# Designing a minibinder for Vibrio cholerae photolyase

A phenylalanine on a β-strand marks this site on the photolyase/cryptochrome alpha/beta domain of deoxyribodipyrimidine photo-lyase from Vibrio cholerae serotype O1. A loop proline, helical leucines and a tryptophan add nonpolar surface, while glutamines offer hydrogen bonds. None of these binders has been made or assayed, so structures and outcomes alike are predictions.

Target sequence: MRLVWFRRDLRSFDNTALTAALNSGDPVAAMYIATPEQWHQHHLAPIQADLIWRRLAELQQELAALNVPLFYQQVADFQAAAVAVSQLAKTLNATQVLANRDYELDEQQRDQLAQQLLSEQGIIWSAFDDKCV

Starting binder, 72 residues: GREELLRIAELAIRVLRRNSKAPELHYELAGKIFKKYIDENPDATEEEFIEYISTFMPNPFFEAFLEELRRQ

Modelled complex:
């Protein structure tokens, strides 16, 4: 099992992490983690949250066509998000978690914690630069 | 008890199935996720398990789940 962790890259096409997971030959699952408290701290408008939710519903259908389940989870903050992805990866017996890299400091710290937690369980963390050449 | 938590998990899976468009594998894995929580938390209350389930559902799905739970 490979687990793709979607963050800002809510698309099924031209997606480096998703493509890498699908090319592994193993079953693929996906996850999105909402952190609504972080949205309030950054003054995210309610209409922007609604747009994210609509896109997630479309993405779930796109991934269903690829036989990729998309799991939704809501957690309090970025630290809890790192814990949640690590726990889901363990529950699903994933050997690898794949994500397109985020470049902002708080997101990088979140990903460093996720990598640490995954490493403690023997699960590979793979981050990709999702840029077309 | 465990039997009651298992019934709550089955209801949650039915609500997910009615309200989402996912492959059958999704609901099989969701069942594994909820069952693993029950197995690892033998002292969990119904309220604790319902809160755990709530983290996996967008608000409209969780509201539908609570409606079905009240009808049971």
């Amino acid at each position: 099992m490979r687990l793709v962790w979607f963050r800002r890259d809510l698309r099924s096409f031209d997606n480096t992490a998703l493509t890498a997971a699908l090319n592994s030959g193993d079953p693929v699952a996906a996850m999105y983690i909402a952190t609504p408290e972080q949205w309030h701290q950054h003054h995210l408008a309610p209409i922007q949250a609604d747009l994210i939710w609509r896109r997630l519903a479309e993405l779930q259908q796109e991934l269903a066509a690829l036989n990729v389940p998309l799991f939704y989870q809501q957690v309090a903050d970025f630290q809890a998000a790192a814990v949640a992805v690590s726990q889901l990866a363990k529950t699903l017996n994933a050997t690898q978690v794949l994500a397109n890299r985020d470049y902002e400091l708080d997101e990088q710290q979140r990903d460093q914690l996720a990598q640490q937690l995954l490493s403690e369980q023997g699960i590979i963390w793979s981050a990709f630069d999702d840029k077309c050449v | 008890g465990r039997e009651e938590l298992l019934r709550i998990a089955e209801l949650a899976i039915r609500v997910l199935r009615r309200n989402s468009k996912a492959p059958e594998l999704h609901y099989e894995l969701a069942g594994k996720i909820f069952k693993k929580y029950i197995d690892e938390n033998p002292d969990a209350t119904e309220e604790e398990f319902i809160e755990y389930i709530s983290t996996f559902m967008p608000n409209p799905f969780f509201e539908a789940f609570l409606e079905e739970l009240r009808r049971q």

Each variant is built on the running best, initially the starting design, and compared with it.

## Helix 2 and the target's Phe71

Variant 1 makes S20V/P23S/H26Q/I33V. In a binder loop, Ser20 grazes target Gln60, and Pro23 rests on target Ala64, Asn67 and Pro69. On binder helix 2, His26 covers target Pro69 and Phe71, while Ile33 meets target Phe71, Leu88, Thr91 and Leu92. Predicted binding is far weaker. The new Gln26 hydrogen-bonds to the target but leaves its Phe71, Ser23 has no stable partner, and Val33 keeps only target Thr91. Lost packing may outweigh the polar gains.

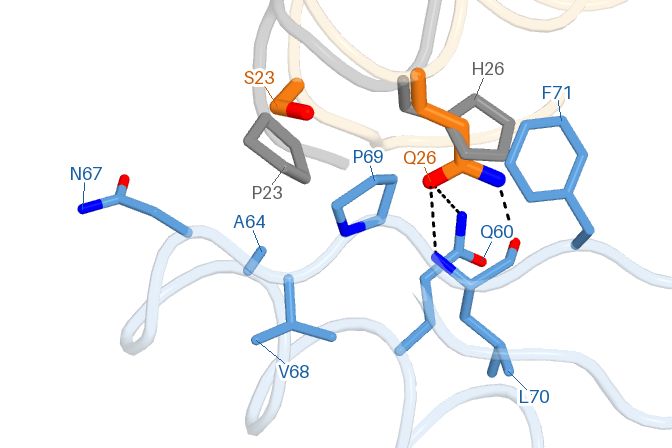
H26Q and P23S near target Gln60, Ala64, Pro69 and Phe71, with old side chains gray, new ones orange and target residues blue. Each close-up shows one of several predicted models, with close polar atoms joined by dashes; the text follows the consensus of the predictions, so the two can differ.

Variant 2, H26I/F56V, replaces the same histidine and helix 3's Phe56, which lies against target Gln73. The modelled interface deteriorates sharply. The binder cannot be placed reliably, so contacts offer no explanation.

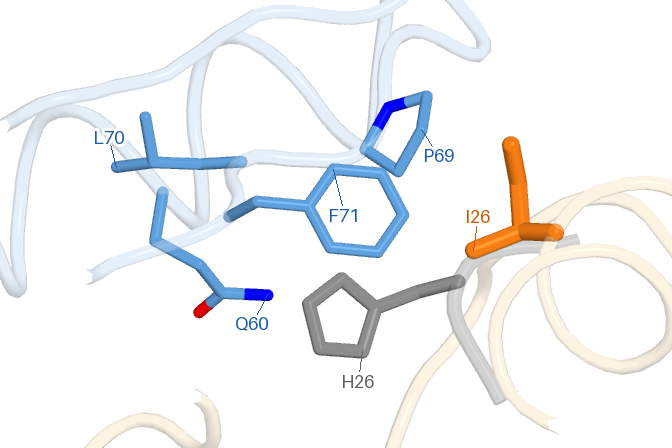
H26I beside target Pro69, Leu70 and Phe71.

Variant 3, H26T/I33V, shrinks two binder residues that touch target Phe71. It is predicted to impair binding. Thr26 retains only target Pro69, and Val33 only target Thr91, so uncovering the phenylalanine from both positions is a plausible cause.

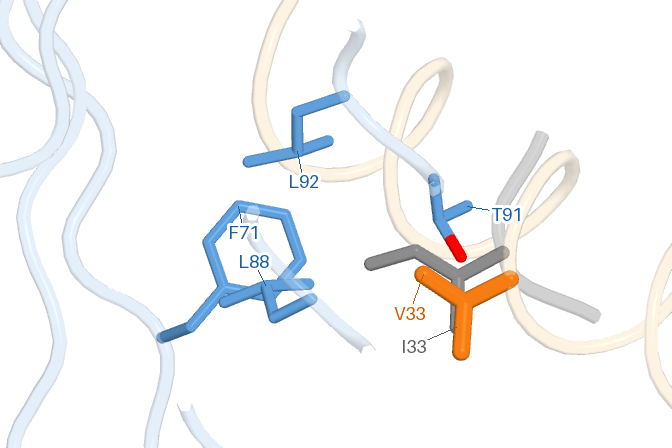
I33V among target Phe71, Leu88, Thr91 and Leu92.

Variant 4 makes A22N/H26Y/A30L/F61L. Besides His26, it replaces Ala22, which brushes target Gln60 and Ala64; Ala30, at the edge of target Phe71; and helix 4's Phe61, against target Trp53. Predicted binding is about the same. The new Tyr26 adds target Leu70 to the histidine's contacts, and Asn22 hydrogen-bonds to that leucine's backbone, but Leu61 loses the tryptophan. Gains and losses may cancel.

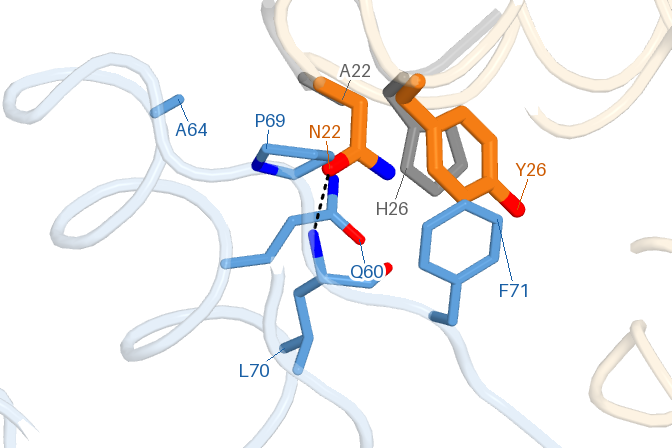
H26Y and A22N near target Gln60, Leu70 and Phe71.

## The flanks at target Trp53 and Thr91

Variant 5, P58W, replaces a binder loop proline nestled against target Trp53 and Tyr72. The modelled interaction is essentially unchanged. The larger ring finds no lasting partner, and the contacts do not explain why this is tolerated.

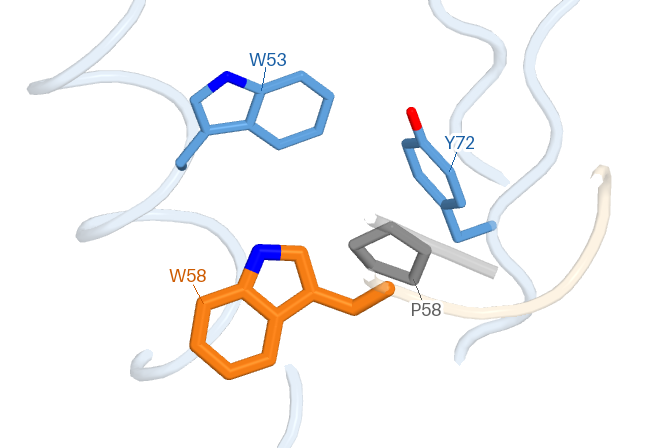
P58W beside target Trp53 and Tyr72.

Variant 6, K36H, alters a helix 2 lysine lying against target Thr91. Predicted binding holds level, and the starting design remains the running best. Histidine touches the same threonine, suggesting that this contact does not require lysine.

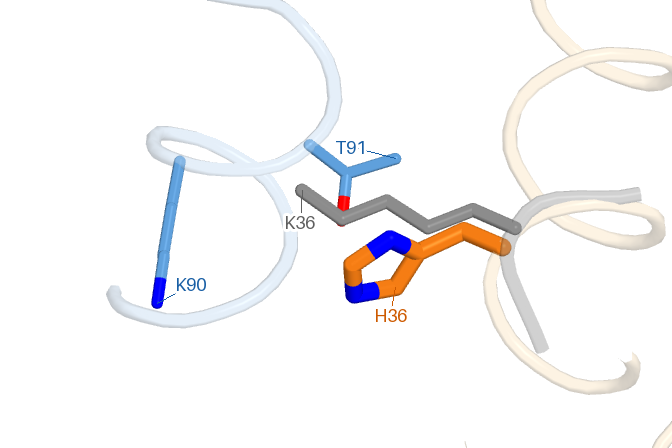
K36H beside target Lys90 and Thr91.

## Around the target's Pro69 and Gln61

Variant 7, H26Y/K32I, changes the histidine over target Pro69 and Phe71 and a lysine that skims target Thr91 and Asn93. The modelled interface improves slightly, and both changes enter the running best. Binder Tyr26 spans target Pro69, Leu70 and Phe71, whereas Ile32 hardly reaches the target. The broader ring probably helps, though it is never tried alone.

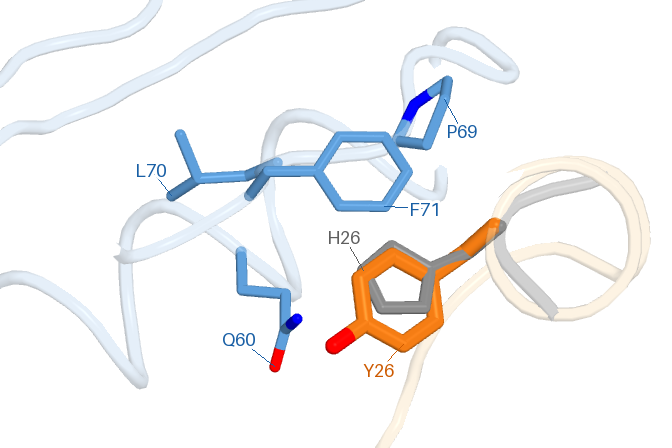
H26Y beside target Pro69, Leu70 and Phe71.

Variant 8, L25Y/Y37F, alters helix 2 at Leu25, which touches target Pro69, and Tyr37, which has no regular partner. It is predicted to diminish binding greatly. The new Tyr25 extends to target Met1 and Pro27, but binder Pro23 loses target Asn67, and binder Thr55 loses its hydrogen bond to target Gln73. The binder may sit differently, with either change responsible.

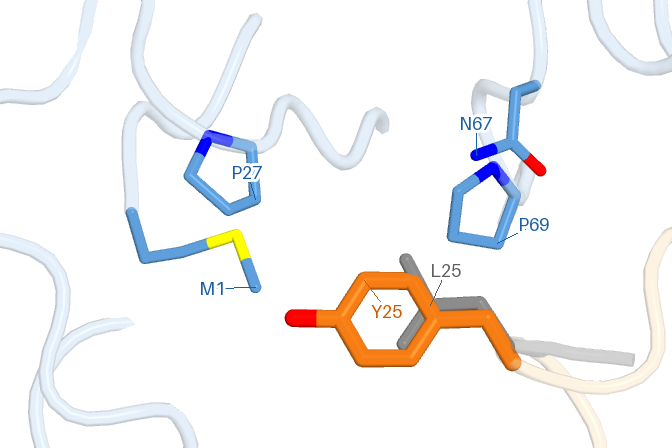
L25Y near target Met1, Pro27, Asn67 and Pro69.

Variant 9 makes K21N/P23F/K36W/M57G. Binder Lys21 lies against target Gln61, Pro23 against target Ala64, Asn67 and Pro69, Lys36 now hydrogen-bonds to target Thr91, and Met57 grazes target Tyr72. The modelled interaction gets much weaker. No trustworthy arrangement emerges; bulky rings or loosened loops might be the cause.

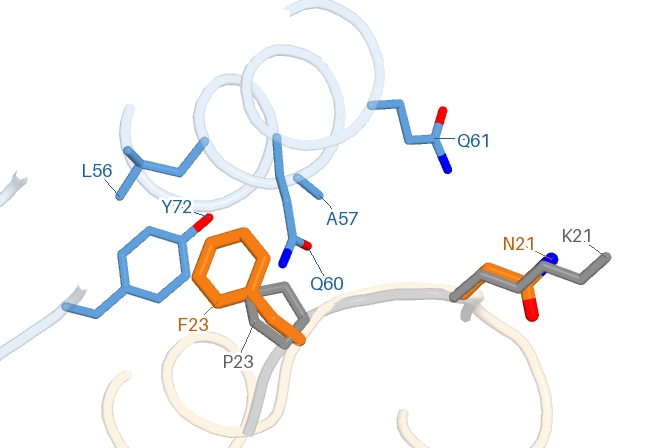
P23F and K21N, with the old binder laid onto the new pose, near target Leu56, Gln60, Gln61 and Tyr72.

Variant 10 makes K21R/A22I/T55K/A64K. Binder Lys21 touches target Gln61, Ala22 lies near target Gln60, and the binder's own Ala64 has no steady contact. Helix 3's Thr55 hydrogen-bonds to target Gln73 and pairs backbone to backbone with target Gln74. Predicted binding is far weaker. The complex is too uncertain to interpret, though a long lysine may fit poorly where threonine approaches the strand.

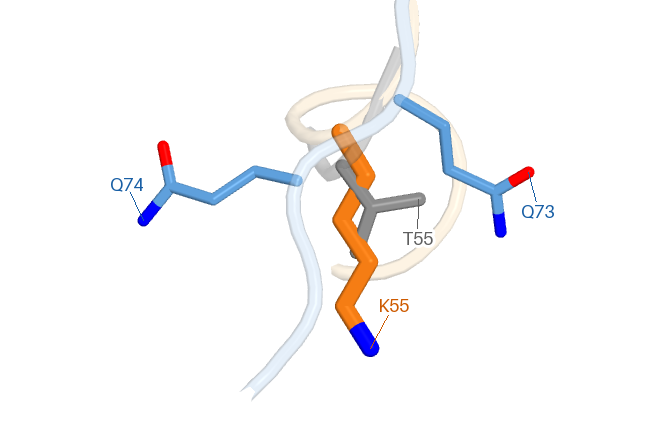
T55K beside target Gln73 and Gln74.

Variant 11, S20F/L25R/K36D/T55S, changes residues facing target Gln60, Pro69, Thr91 and Gln73, respectively. It is predicted to impair binding slightly. The new Phe20 reaches target Trp53, Arg25 hydrogen-bonds to the backbone of target Val28, and Asp36 and Ser55 preserve their predecessors' bonds. However, binder Lys21 and Pro23 lose packing, which may offset the gains.

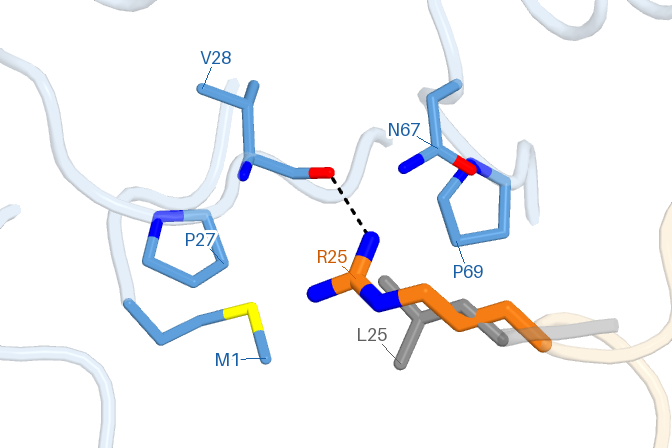
L25R near target Pro27, Val28 and Pro69.

## Along the target's strand, from Leu70 to Gln74

Variant 12, K21N/G31E/T55S/N59P, changes the lysine on target Gln61, the threonine bonded to the strand, and two residues without stable contacts. The modelled interface deteriorates a little. The new Ser55 keeps the strand bonds and Pro59 meets target Trp53, but Asn21 leaves target Gln61, perhaps contributing to the loss.

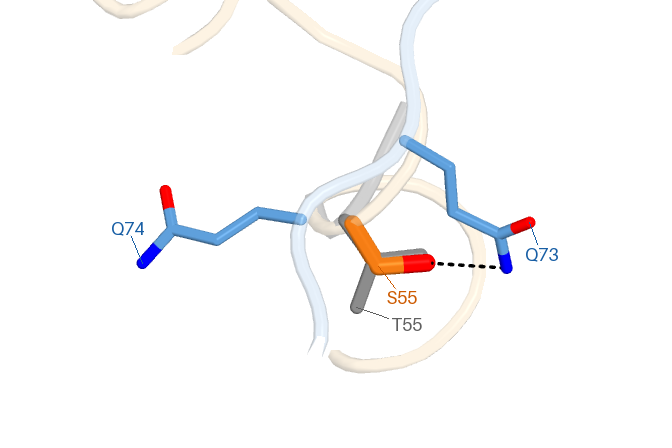
T55S beside target Gln73 and Gln74.

Variant 13, I33V, trims the isoleucine now touching target Phe71, Leu88 and Leu92. This is predicted to boost binding, and it becomes the running best. Valine touches only target Thr91, so the contacts do not explain the gain. A smaller side chain might let the helix settle better alongside binder Tyr26; variants 1 and 3 carry this valine without a ring at position 26.

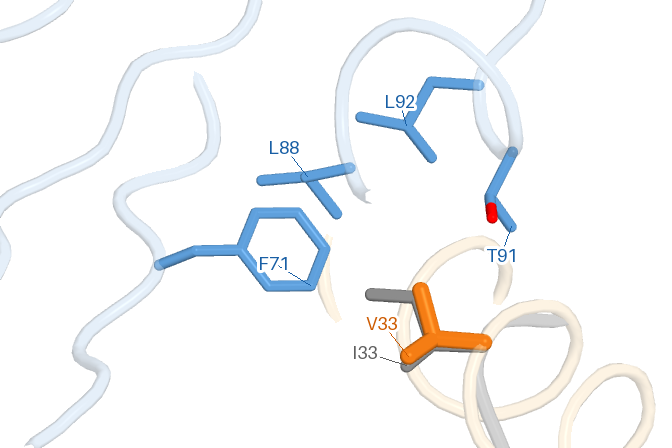
I33V near target Phe71, Leu88, Thr91 and Leu92.

Variant 14, P58L, replaces the proline against target Trp53 and Tyr72. Predicted binding is weaker. Leucine keeps both partners, so the contacts leave the cause unclear. Because tryptophan is tolerated here, losing proline's rigidity is not a sufficient explanation.

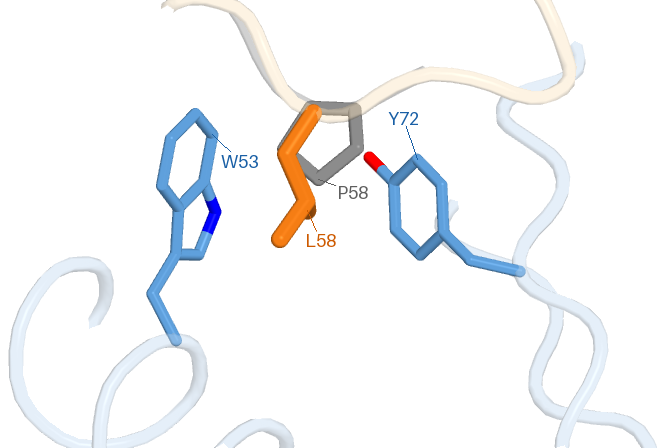
P58L beside target Trp53 and Tyr72.

Variant 15, F56Y, adds a hydroxyl to the ring lying on target Gln73. The modelled interaction gets weaker. Tyrosine keeps that contact and also reaches target Phe71, but may pay for bringing a polar group into nonpolar surroundings.

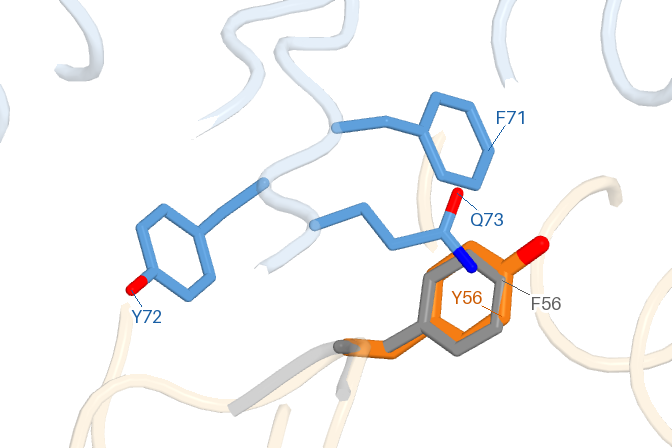
F56Y near target Phe71, Tyr72 and Gln73.

Variant 16 makes P23S/L25Y/T55S/F61I. Binder Pro23 touches target Ala64, Asn67 and Pro69, Leu25 shares that proline, Thr55 bonds to the strand, and Phe61 currently lacks a stable partner. Predicted binding is slightly stronger, and all four changes are kept. Ser23 retains only target Ala64, while Tyr25 covers target Asn67 and Pro69. Ser55 preserves the strand bonds, Ile61 meets target Trp53, and binder Val33 gains target Phe71. P23S and L25Y appear separately in variants that fare much worse, so they may complement each other here, although no change can be credited alone.

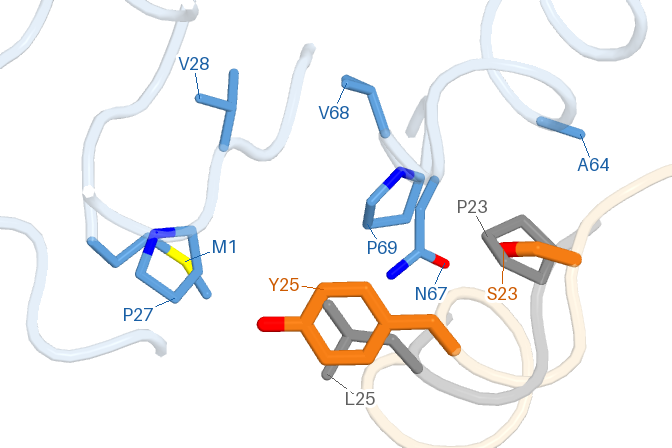
P23S and L25Y near target Ala64, Asn67 and Pro69.

## The whole interface

Variant 16 is the best overall, with predicted binding far stronger than at the start. It carries P23S/L25Y/H26Y/K32I/I33V/T55S/F61I.

Final sequence: GREELLRIAELAIRVLRRNSKASEYYYELAGIVFKKYIDENPDATEEEFIEYISSFMPNPIFEAFLEELRRQ

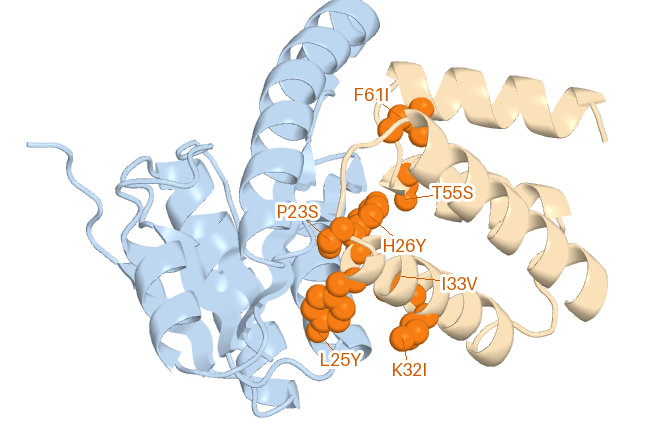
The final complex, with the target pale blue, the binder pale orange and side chains that differ from the start as orange spheres.

The predictions favor a largely nonpolar helix 2 face over target Pro69, Phe71, Leu88 and Leu92: an aromatic ring at binder position 26, preferably tyrosine, with the retained Leu29 and a compact Val33. They also favor serine or threonine at binder position 55, bonded to target Gln73 and Gln74, with phenylalanine at 56. At the edges, binder Lys21 meets target Gln61, the Ser23 and Tyr25 pair covers target Ala64, Asn67 and Pro69, and binder Pro58 and Ile61 contact target Trp53. Binder position 36 appears more forgiving.

The predictions argue against tyrosine at binder position 56 and leucine at 58 and, less directly, against removing the ring at 26 or putting lysine at 55. They give no reason to pursue extra contacts for their own sake, since several variants touch more of the target yet are predicted to bind more weakly.